Side-chain changes in a minibinder against an Azospira metal-binding protein

The target was a metal-binding protein from Azospira, or possibly one domain of it. Its binding site combined a short stretch of helix with several strands and loops, presenting aromatic and aliphatic side chains, exposed backbone and some positively charged residues.

Target sequence: MLNRRLLLCLALLAPALPLHAQEGGAPVIEIFHESACRPCGEWEAQLRANGFTVRRNEVVSVASTRRWLAVPENFASFVTARTGGYIIEGPVPPALIRQLLKEKPVALGLARAGTPAPAGQTELMFWGGRSAPFPAAP

Starting binder, 70 residues: SEAVREALRYQQRRARSLIAEGNLEEAREAFEVFKEMLRENLRAAGASEEDVELAERYFEEIERLLRENQ

Modelled complex:
């Protein structure tokens, strides 16, 4: 019983994950998803087409990954990713992720609000569940 | 900055909640992930020395809290 929980925690905690995504050149994005995630594959293709190096991590539970990464429940989606010191919750358009990495705000990251797509808008998310429009409202 | 203070208050509340639930190991793991992520975020954003010092003081307080509950 403890071993099964430890295995899940170890897999979710993958402590050797490279956290230095900004090494000059193509940005690296680490994606955490459950098995058989077809929308994840589509998003990964978009990311690669937009210059990201994608590292995939299949996990037992994305919900557990969100908890480990401190992603508030109100942003929860089917995929969680890390890039450049930020969390990306949901299939955020790659251009907005690049804008985030250029602007470098002090924030948890981006979430795609209004799941399911395509109605969702991207929001800047903060620890504790607060959000703001991203890009900022005119 | 207020975003930094917001992040630090959130993590302190989260640590206290996990400790109160008897989940000390999860509290330690969550804190280490948070510390790493906030340091990277502040570095990337070019945060002021004031914000960096504020974050490090909070990290020391949370580390003490975790030690006291071993």
């Amino acid at each position: 019983m403890l071993n099964r929980r430890l295995l899940l925690c170890l897999a979710l905690l993958a402590p050797a994950l490279p956290l230095h995504a900004q090494e000059g050149g193509a940005p690296v994005i680490e994606i955490f998803h459950e098995s058989a995630c077809r929308p994840c594959g589509e998003w990964e293709a978009q990311l690669r087409a937009n210059g990201f190096t994608v590292r995939r991590n299949e996990v037992v539970s994305v919900a557990s990954t969100r908890r480990w990464l401190a992603v508030p429940e109100n942003f929860a989606s089917f995929v969680t990713a890390r890039t450049g010191g930020y969390i990306i919750e949901g299939p955020v358009p790659p251009a907005l992720i690049r804008q985030l990495l250029k602007e470098k705000p002090v924030a948890l990251g981006l979430a795609r609000a209004g799941t399911p797509a395509p109605a969702g808008q991207t929001e800047l998310m903060f620890w504790g569940g607060r959000s703001a429009p991203f890009p900022a409202a005119p | 900055s207020e975003a930094v203070r917001e992040a630090l208050r959130y993590q302190q509340r989260r640590a206290r909640s996990l400790i109160a639930e008897g989940n000390l190991e999860e509290a330690r793991e969550a804190f280490e992930v948070f510390k790493e992520m906030l340091r990277e975020n502040l570095r990337a954003a070019g945060a002021s020395e004031e914000d960096v010092e504020l974050a490090e003081r909070y990290f020391e307080e949370i580390e003490r809290l975790l030690r006291e509950n071993q």

The binder met this site with two helices. On its first helix, Ala3 lay against target Val106 and Phe126, while Ala7 and Tyr10 met target Trp127. Binder Glu6 formed a salt bridge with target Arg130, and binder Arg14 hydrogen-bonded to the backbone of target Arg67. The second helix ran from a salt bridge between binder Glu26 and target Arg67, past target Trp68, Ile87 and Trp127, to a contact between binder Leu42 and target Val106.

All structures and effects described here came from computed predictions of the interface, and none was measured. Each variant was built on, and compared with, the best design up to that point, called the template.

1. With A7I, predicted affinity fell. Binder Ala7 had rested its methyl group against target Trp127, and with isoleucine there the binder could no longer be placed reliably. A branched side chain may have been too bulky for the space beside the indole ring.

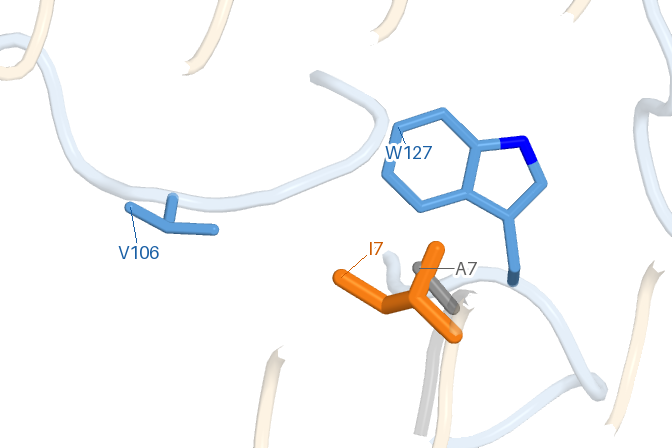
A7I near target Val106 and Trp127, with the old side chain in gray, the new one in orange and target residues in blue. Each close-up shows one of several predicted models, with close polar atoms joined by dashes; the text goes by what most predictions agree on, which may be fewer bonds.

2. N41A came out behind in the prediction. Asn41, on the binder's second helix, had hydrogen-bonded to the backbone of target Ala107. The alanine variant had no dependable binding geometry, so the cost could have come from losing that bond, filling less space, or both.

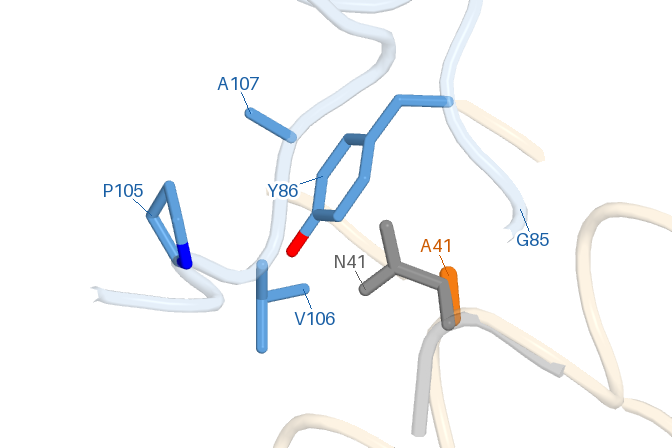
N41A beside target Gly85, Tyr86, Val106 and Ala107.

3. A7R+V33N had a strongly negative predicted effect. Binder Ala7 and Val33 had offered nonpolar surfaces to target Trp127 and Trp68, respectively, and the variant's position on the target became uncertain. A long, charged arginine and a polar asparagine were plausibly poor substitutes, but their separate costs were unknown.

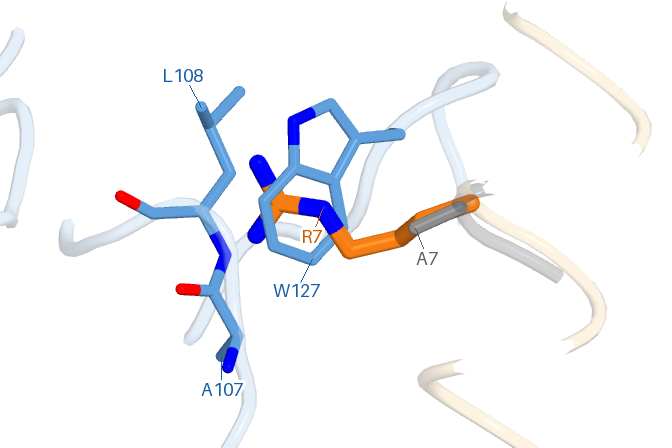
A7R near target Ala107, Leu108 and Trp127, with the variant laid onto the earlier design's pose.

4. The modelled interface deteriorated with Y10T+V33K. Binder Tyr10 had lain against target Trp127 and Gly128, which threonine only grazed. Binder Lys33 still met target Trp68 but brought a positive charge close to target Arg82. Thinner packing or repulsion could each have outweighed a new contact between binder Glu6 and target Gly128.

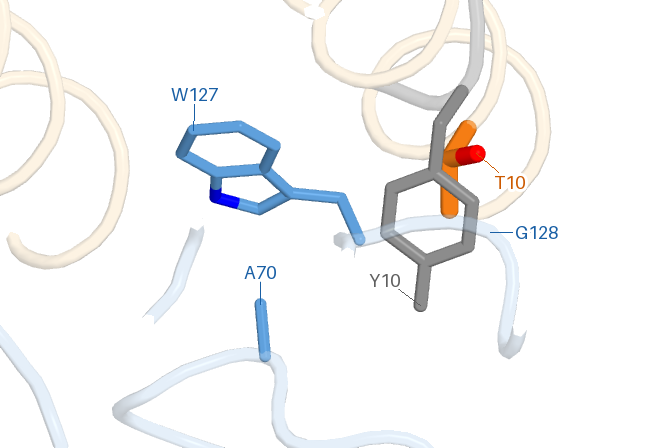
Y10T with target Ala70, Trp127 and Gly128.

5. E26Q+N41V left predicted affinity about level, and the template stayed as it was. Binder residue 26 exchanged its salt bridge to target Arg67 for contact with target Trp68. Binder residue 41 gave up its hydrogen bond to target Ala107 and settled against target Tyr86 and Val106. Packing seemed to compensate for the lost polar interactions, although one change might also have masked the other.

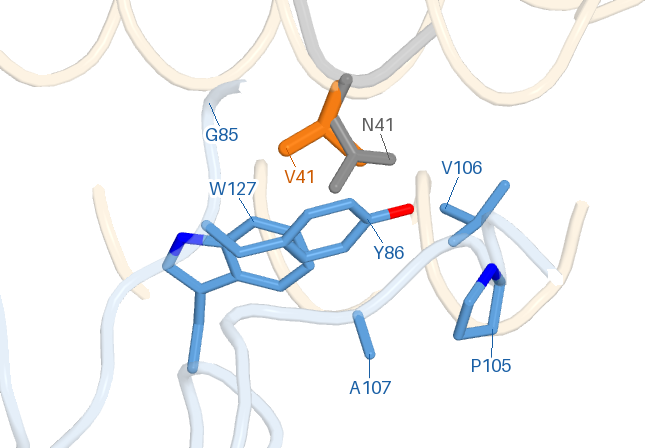
N41V among target Tyr86, Val106, Ala107 and Trp127.

6. With E26L, predicted affinity rose, and this variant became the template. The salt bridge to target Arg67 was lost, and the leucine lay against target Trp68. Farther along the helix, binder Met37 gained contact with target Tyr86, and binder Ala44 with target Lys104. Covering an aromatic surface was probably worth more here than a charge pair, for which water competes.

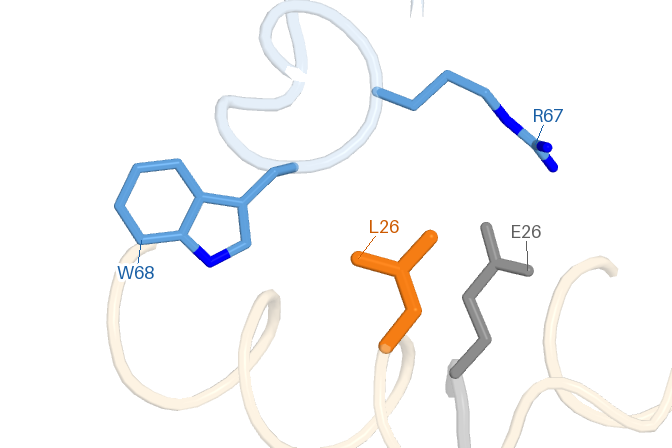
E26L next to target Arg67 and Trp68.

7. F34Y was expected to reduce affinity sharply. Binder Phe34 had sat against target Trp127, and adding a single hydroxyl left no trustworthy model of the complex. The ring may have occupied a tight, nonpolar space where a hydroxyl found neither room nor a hydrogen-bond partner.

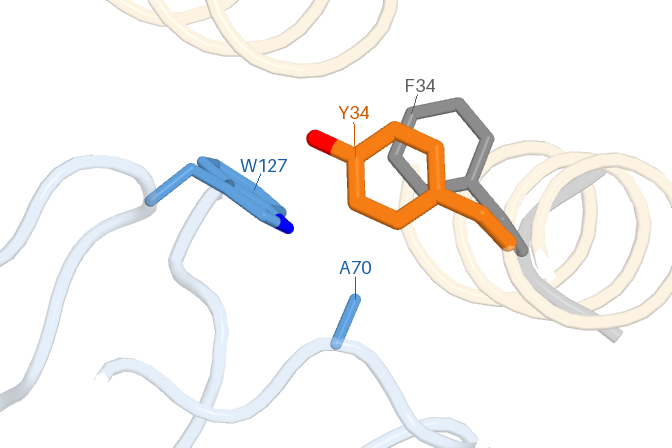
F34Y with target Ala70 and Trp127.

8. R14A+E29D came out far behind in the prediction. Binder Arg14 had bonded to the backbone of target Arg67 and touched target Ala70, whereas alanine made no consistent contact. Binder residue 29 only brushed target Trp68, before and after. The loss at position 14 was therefore the likelier cause, though it was not tested alone.

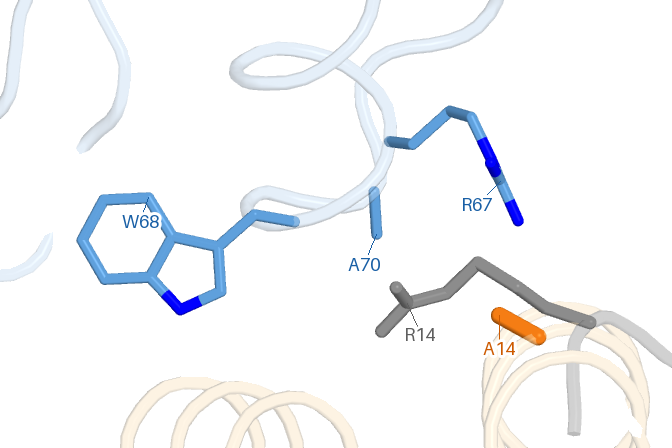
R14A facing target Arg67, Trp68 and Ala70.

9. The predicted effect of A3Y was negative. Binder Tyr3 kept alanine's contacts with target Val106 and Phe126 and added hydrogen bonds to target Trp127 and the backbone of Ala107 and Leu108. Elsewhere, binder Met37 and Ala45 reached target Trp127 and Val106, respectively, while binder Met37 and Asn41 both lost target Tyr86. Fitting the large ring may have disturbed the second helix, so richer local contacts did not guarantee a better design.

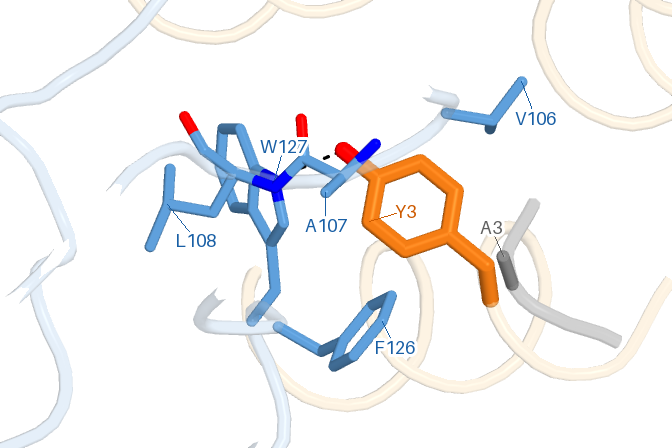
A3Y among target Val106, Ala107, Leu108, Phe126 and Trp127.

10. Y10D made little difference to predicted affinity and was not kept. Binder Asp10 still met target Trp127 and Gly128 but no longer reached target Ala70, while binder Met37 gained target Gly85. On this template, an aromatic ring at position 10 appeared dispensable.

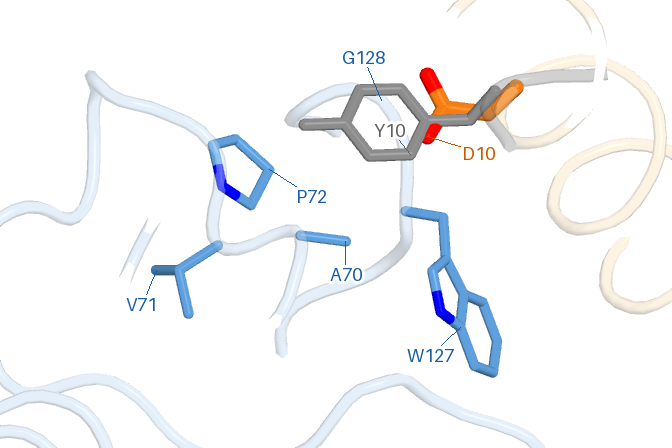
Y10D near target Ala70, Pro72, Trp127 and Gly128.

11. The modelled interface improved greatly with R14H+N41I, and both changes entered the template. Binder His14 preserved the hydrogen bond to the backbone of target Arg67 and the contact with Ala70, and also leaned against Arg67. Binder Ile41 lost the bond to target Ala107 but nestled among target Gly85, Tyr86, Val106 and Trp127. Binder Val33 gained target Leu69, and binder Met37 exchanged target Tyr86 for Gly85. Isoleucine plausibly suited its largely nonpolar surroundings better than asparagine had, but the gain could be assigned only to the pair.

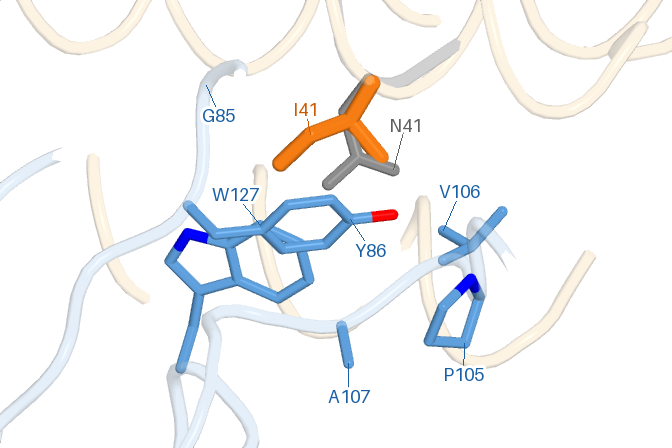
N41I among target Gly85, Tyr86, Val106 and Trp127, with the old binder laid onto the new pose.

12. E6R came out roughly even in the prediction, so the template kept Glu6. A salt bridge with target Arg130 gave way to two neighbouring positive charges. Binder Phe34 also lost contact with target Trp127, while binder Glu40 gained a hydrogen bond to the backbone of target Gly85. Tolerance of the charge reversal suggested that this salt bridge contributed little.

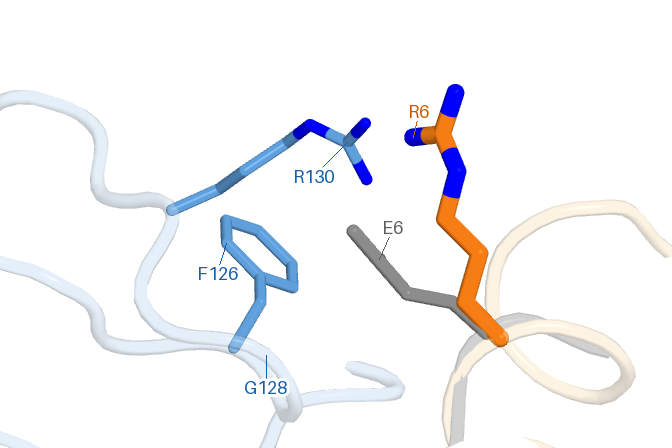
E6R beside target Phe126, Gly128 and Arg130.

13. Predicted affinity fell steeply with F34D. Binder Asp34 lost phenylalanine's contact with target Trp127 and only skimmed target Trp68, Leu69 and Ala70. Binder Val33 and Met37 lost target Leu69 and Gly85, respectively, although binder Ser17 gained a hydrogen bond to target Arg67. A short carboxylate probably filled this nonpolar space poorly and was costly to remove from water.

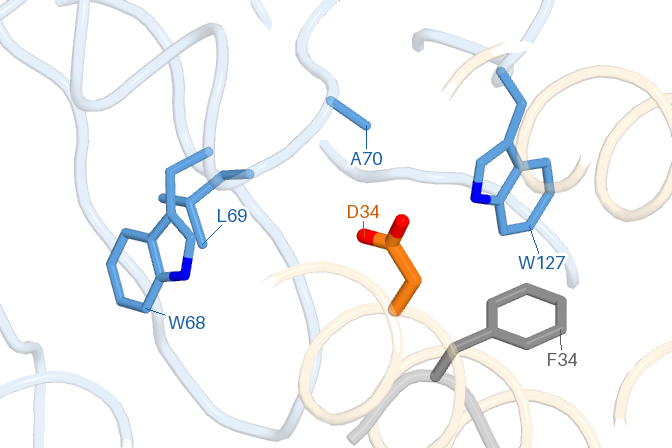
F34D with target Trp68, Leu69, Ala70 and Trp127.

14. E40Q+A44G was expected to enhance affinity, and the pair was carried forward. Binder Gln40 stayed against target Gly84 and Gly85 and added a hydrogen bond to the Gly85 backbone. Binder Gly44 retained only a trace of alanine's contact with target Lys104. An amide can both donate and accept hydrogen bonds, which may have suited the exposed loop backbone, but neither change was examined separately.

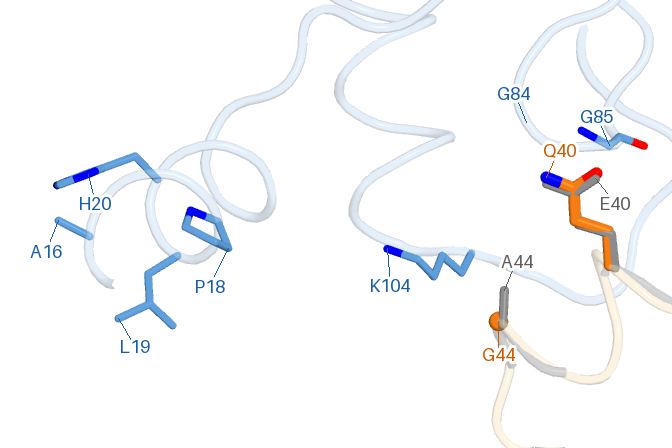
E40Q+A44G with target residues including Gly84, Gly85 and Lys104.

15. With V33Y+F34M, the modelled interface deteriorated markedly. Binder Tyr33 kept target Trp68 and Leu69 and reached target Arg82, which lost its salt bridge to binder Glu36. Binder Met34 met target Ala70 in place of Trp127. New contacts from the binder's first helix to target Arg67 and Arg130 did not compensate. The result fitted the other replacements of Phe34, although the tyrosine may have shared the blame.

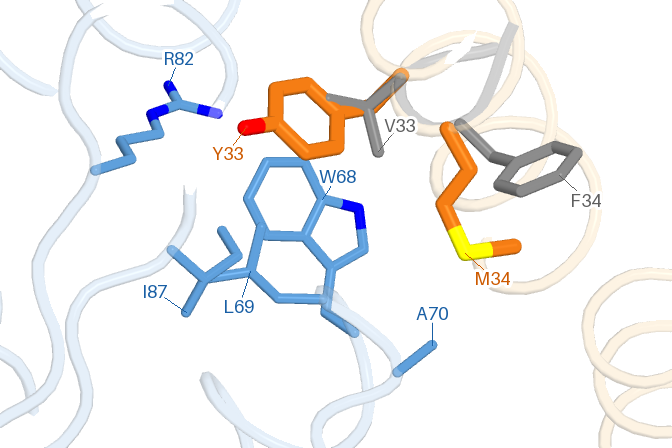
V33Y+F34M near target Trp68, Leu69, Ala70 and Arg82, with the old binder laid onto the new pose.

16. A7V+Q40R had a large negative predicted effect. Binder Val7 still touched target Trp127, but binder Arg40 lost target Gly84 and the hydrogen bond to Gly85, keeping only a glancing contact there. Binder Ala3 also parted from target Val106, and binder Ile41 from target Gly85. Extra bulk at either changed position might have eased the helices away from the site.

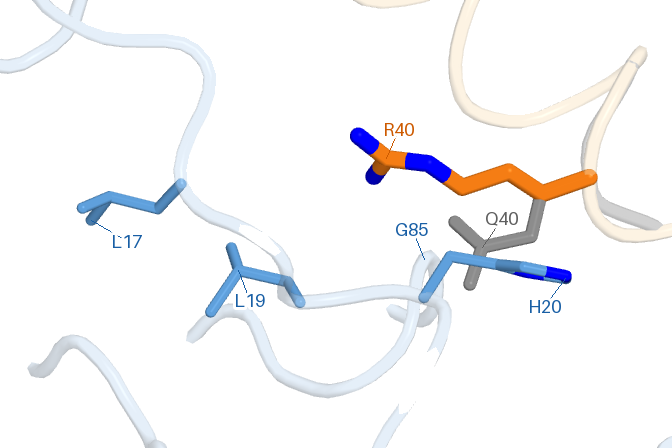
Q40R with target Leu17, Leu19, His20 and Gly85, the old binder superimposed on the new pose.

17. Y10L+G44Y finished far behind the template in the prediction. Binder Tyr10 had spanned target Ala70, Pro72, Trp127 and Gly128, of which leucine reached only Trp127. Binder Tyr44 lay against target Lys104, while binder Ala3 lost target Val106 and binder Gln40 lost target Gly84. Because aspartate had been tolerated at position 10 on an earlier template, loss of the ring was an incomplete explanation; leucine's shape or the bulk at position 44 may have mattered.

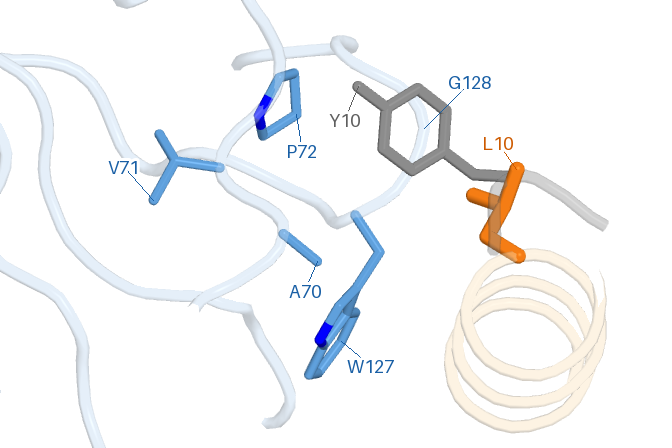
Y10L beside target Ala70, Pro72, Trp127 and Gly128.

18. L42V was expected to reduce affinity. Binder Leu42 had reached target Val106, whereas valine found no lasting partner on the target, and binder Gln40 lost target Gly84. Valine was probably too short to bridge the gap, and its branching near the backbone is also less favorable in a helix.

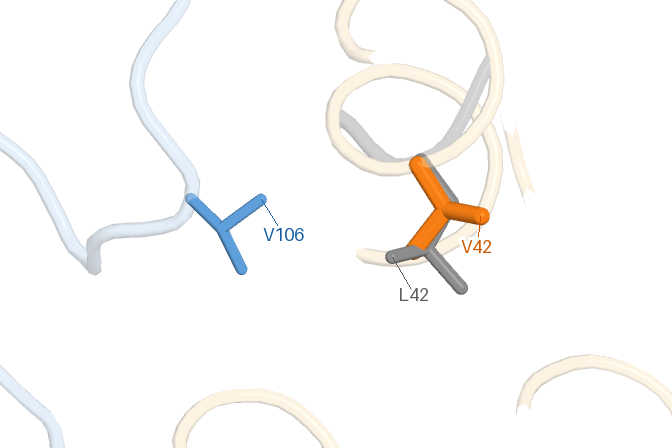
L42V opposite target Val106.

19. With E21W+I41F, predicted affinity fell by a wide margin. Binder Glu21 had formed a salt bridge with target Arg67, and binder Ile41 had fitted among target Gly85, Tyr86, Val106 and Trp127. The variant's placement was too uncertain for its contacts to be read. Crowding at position 41 and loss of the charge pair were both possible causes.

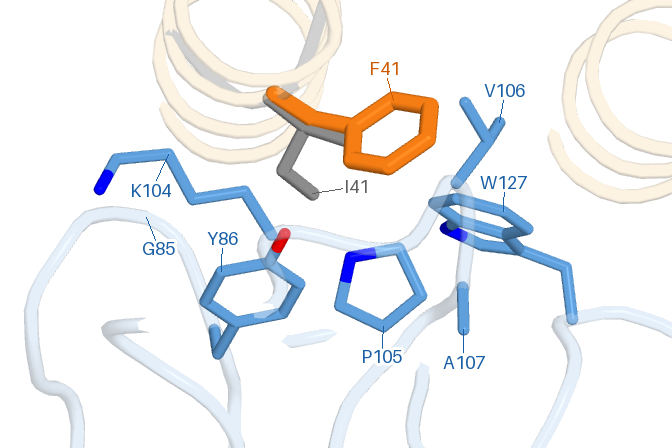
I41F among target Gly85, Tyr86, Val106 and Trp127, with the variant laid onto the earlier design's pose.

The best design overall was variant 14, which carried R14H+E26L+E40Q+N41I+A44G. It came out far ahead of the starting binder in the prediction, and its interface was modelled with confidence.

Final binder: SEAVREALRYQQRHARSLIAEGNLELAREAFEVFKEMLRQILRGAGASEEDVELAERYFEEIERLLRENQ

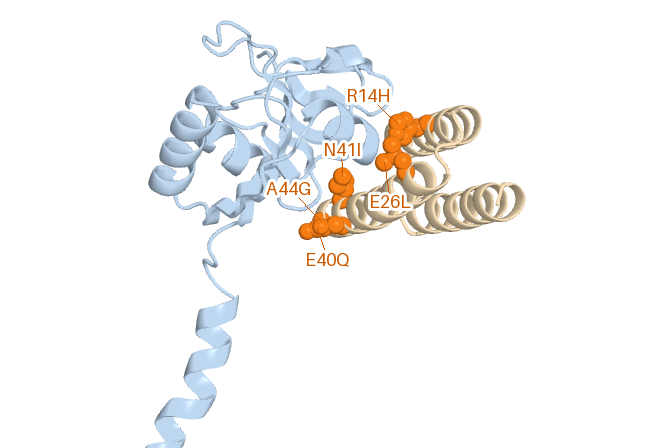
The whole final complex, with the target in pale blue, the binder in pale orange and side chains that differ from the start as orange spheres.

Against this target, the predictions favored a closely fitted nonpolar core around target Trp127 and Val106. On the binder, that meant small alanines at positions 3 and 7, phenylalanine at 34, isoleucine at 41 and the reach of leucine at 42. Binder Leu38 and Met37 added contacts with target Trp127 and Ile87, respectively, but were never varied. At a second patch around target Trp68, the predictions preferred leucine to glutamate at binder position 26, alongside Val33.

The favored design also hydrogen-bonded to the target's backbone, from binder His14 to target Arg67 and from binder Gln40 to target Gly85. Support for these two residues, as for binder Ile41 and Gly44, came from paired changes. Binder Glu6, Glu21 and Glu36 formed salt bridges with target Arg130, Arg67 and Arg82, respectively, although position 6 tolerated a reversed charge. Binder position 10 likewise accepted aspartate in place of tyrosine.

The predictions argued most directly against replacing binder Phe34, enlarging Ala3 or Ala7, shortening Leu42, or cutting position 41 down to alanine. Paired changes also cast doubt on alanine at 14, polar or bulky residues at 33, arginine at 40 and phenylalanine at 41. Overall, they favored side chains whose size and shape matched the available space over those that simply offered more surface.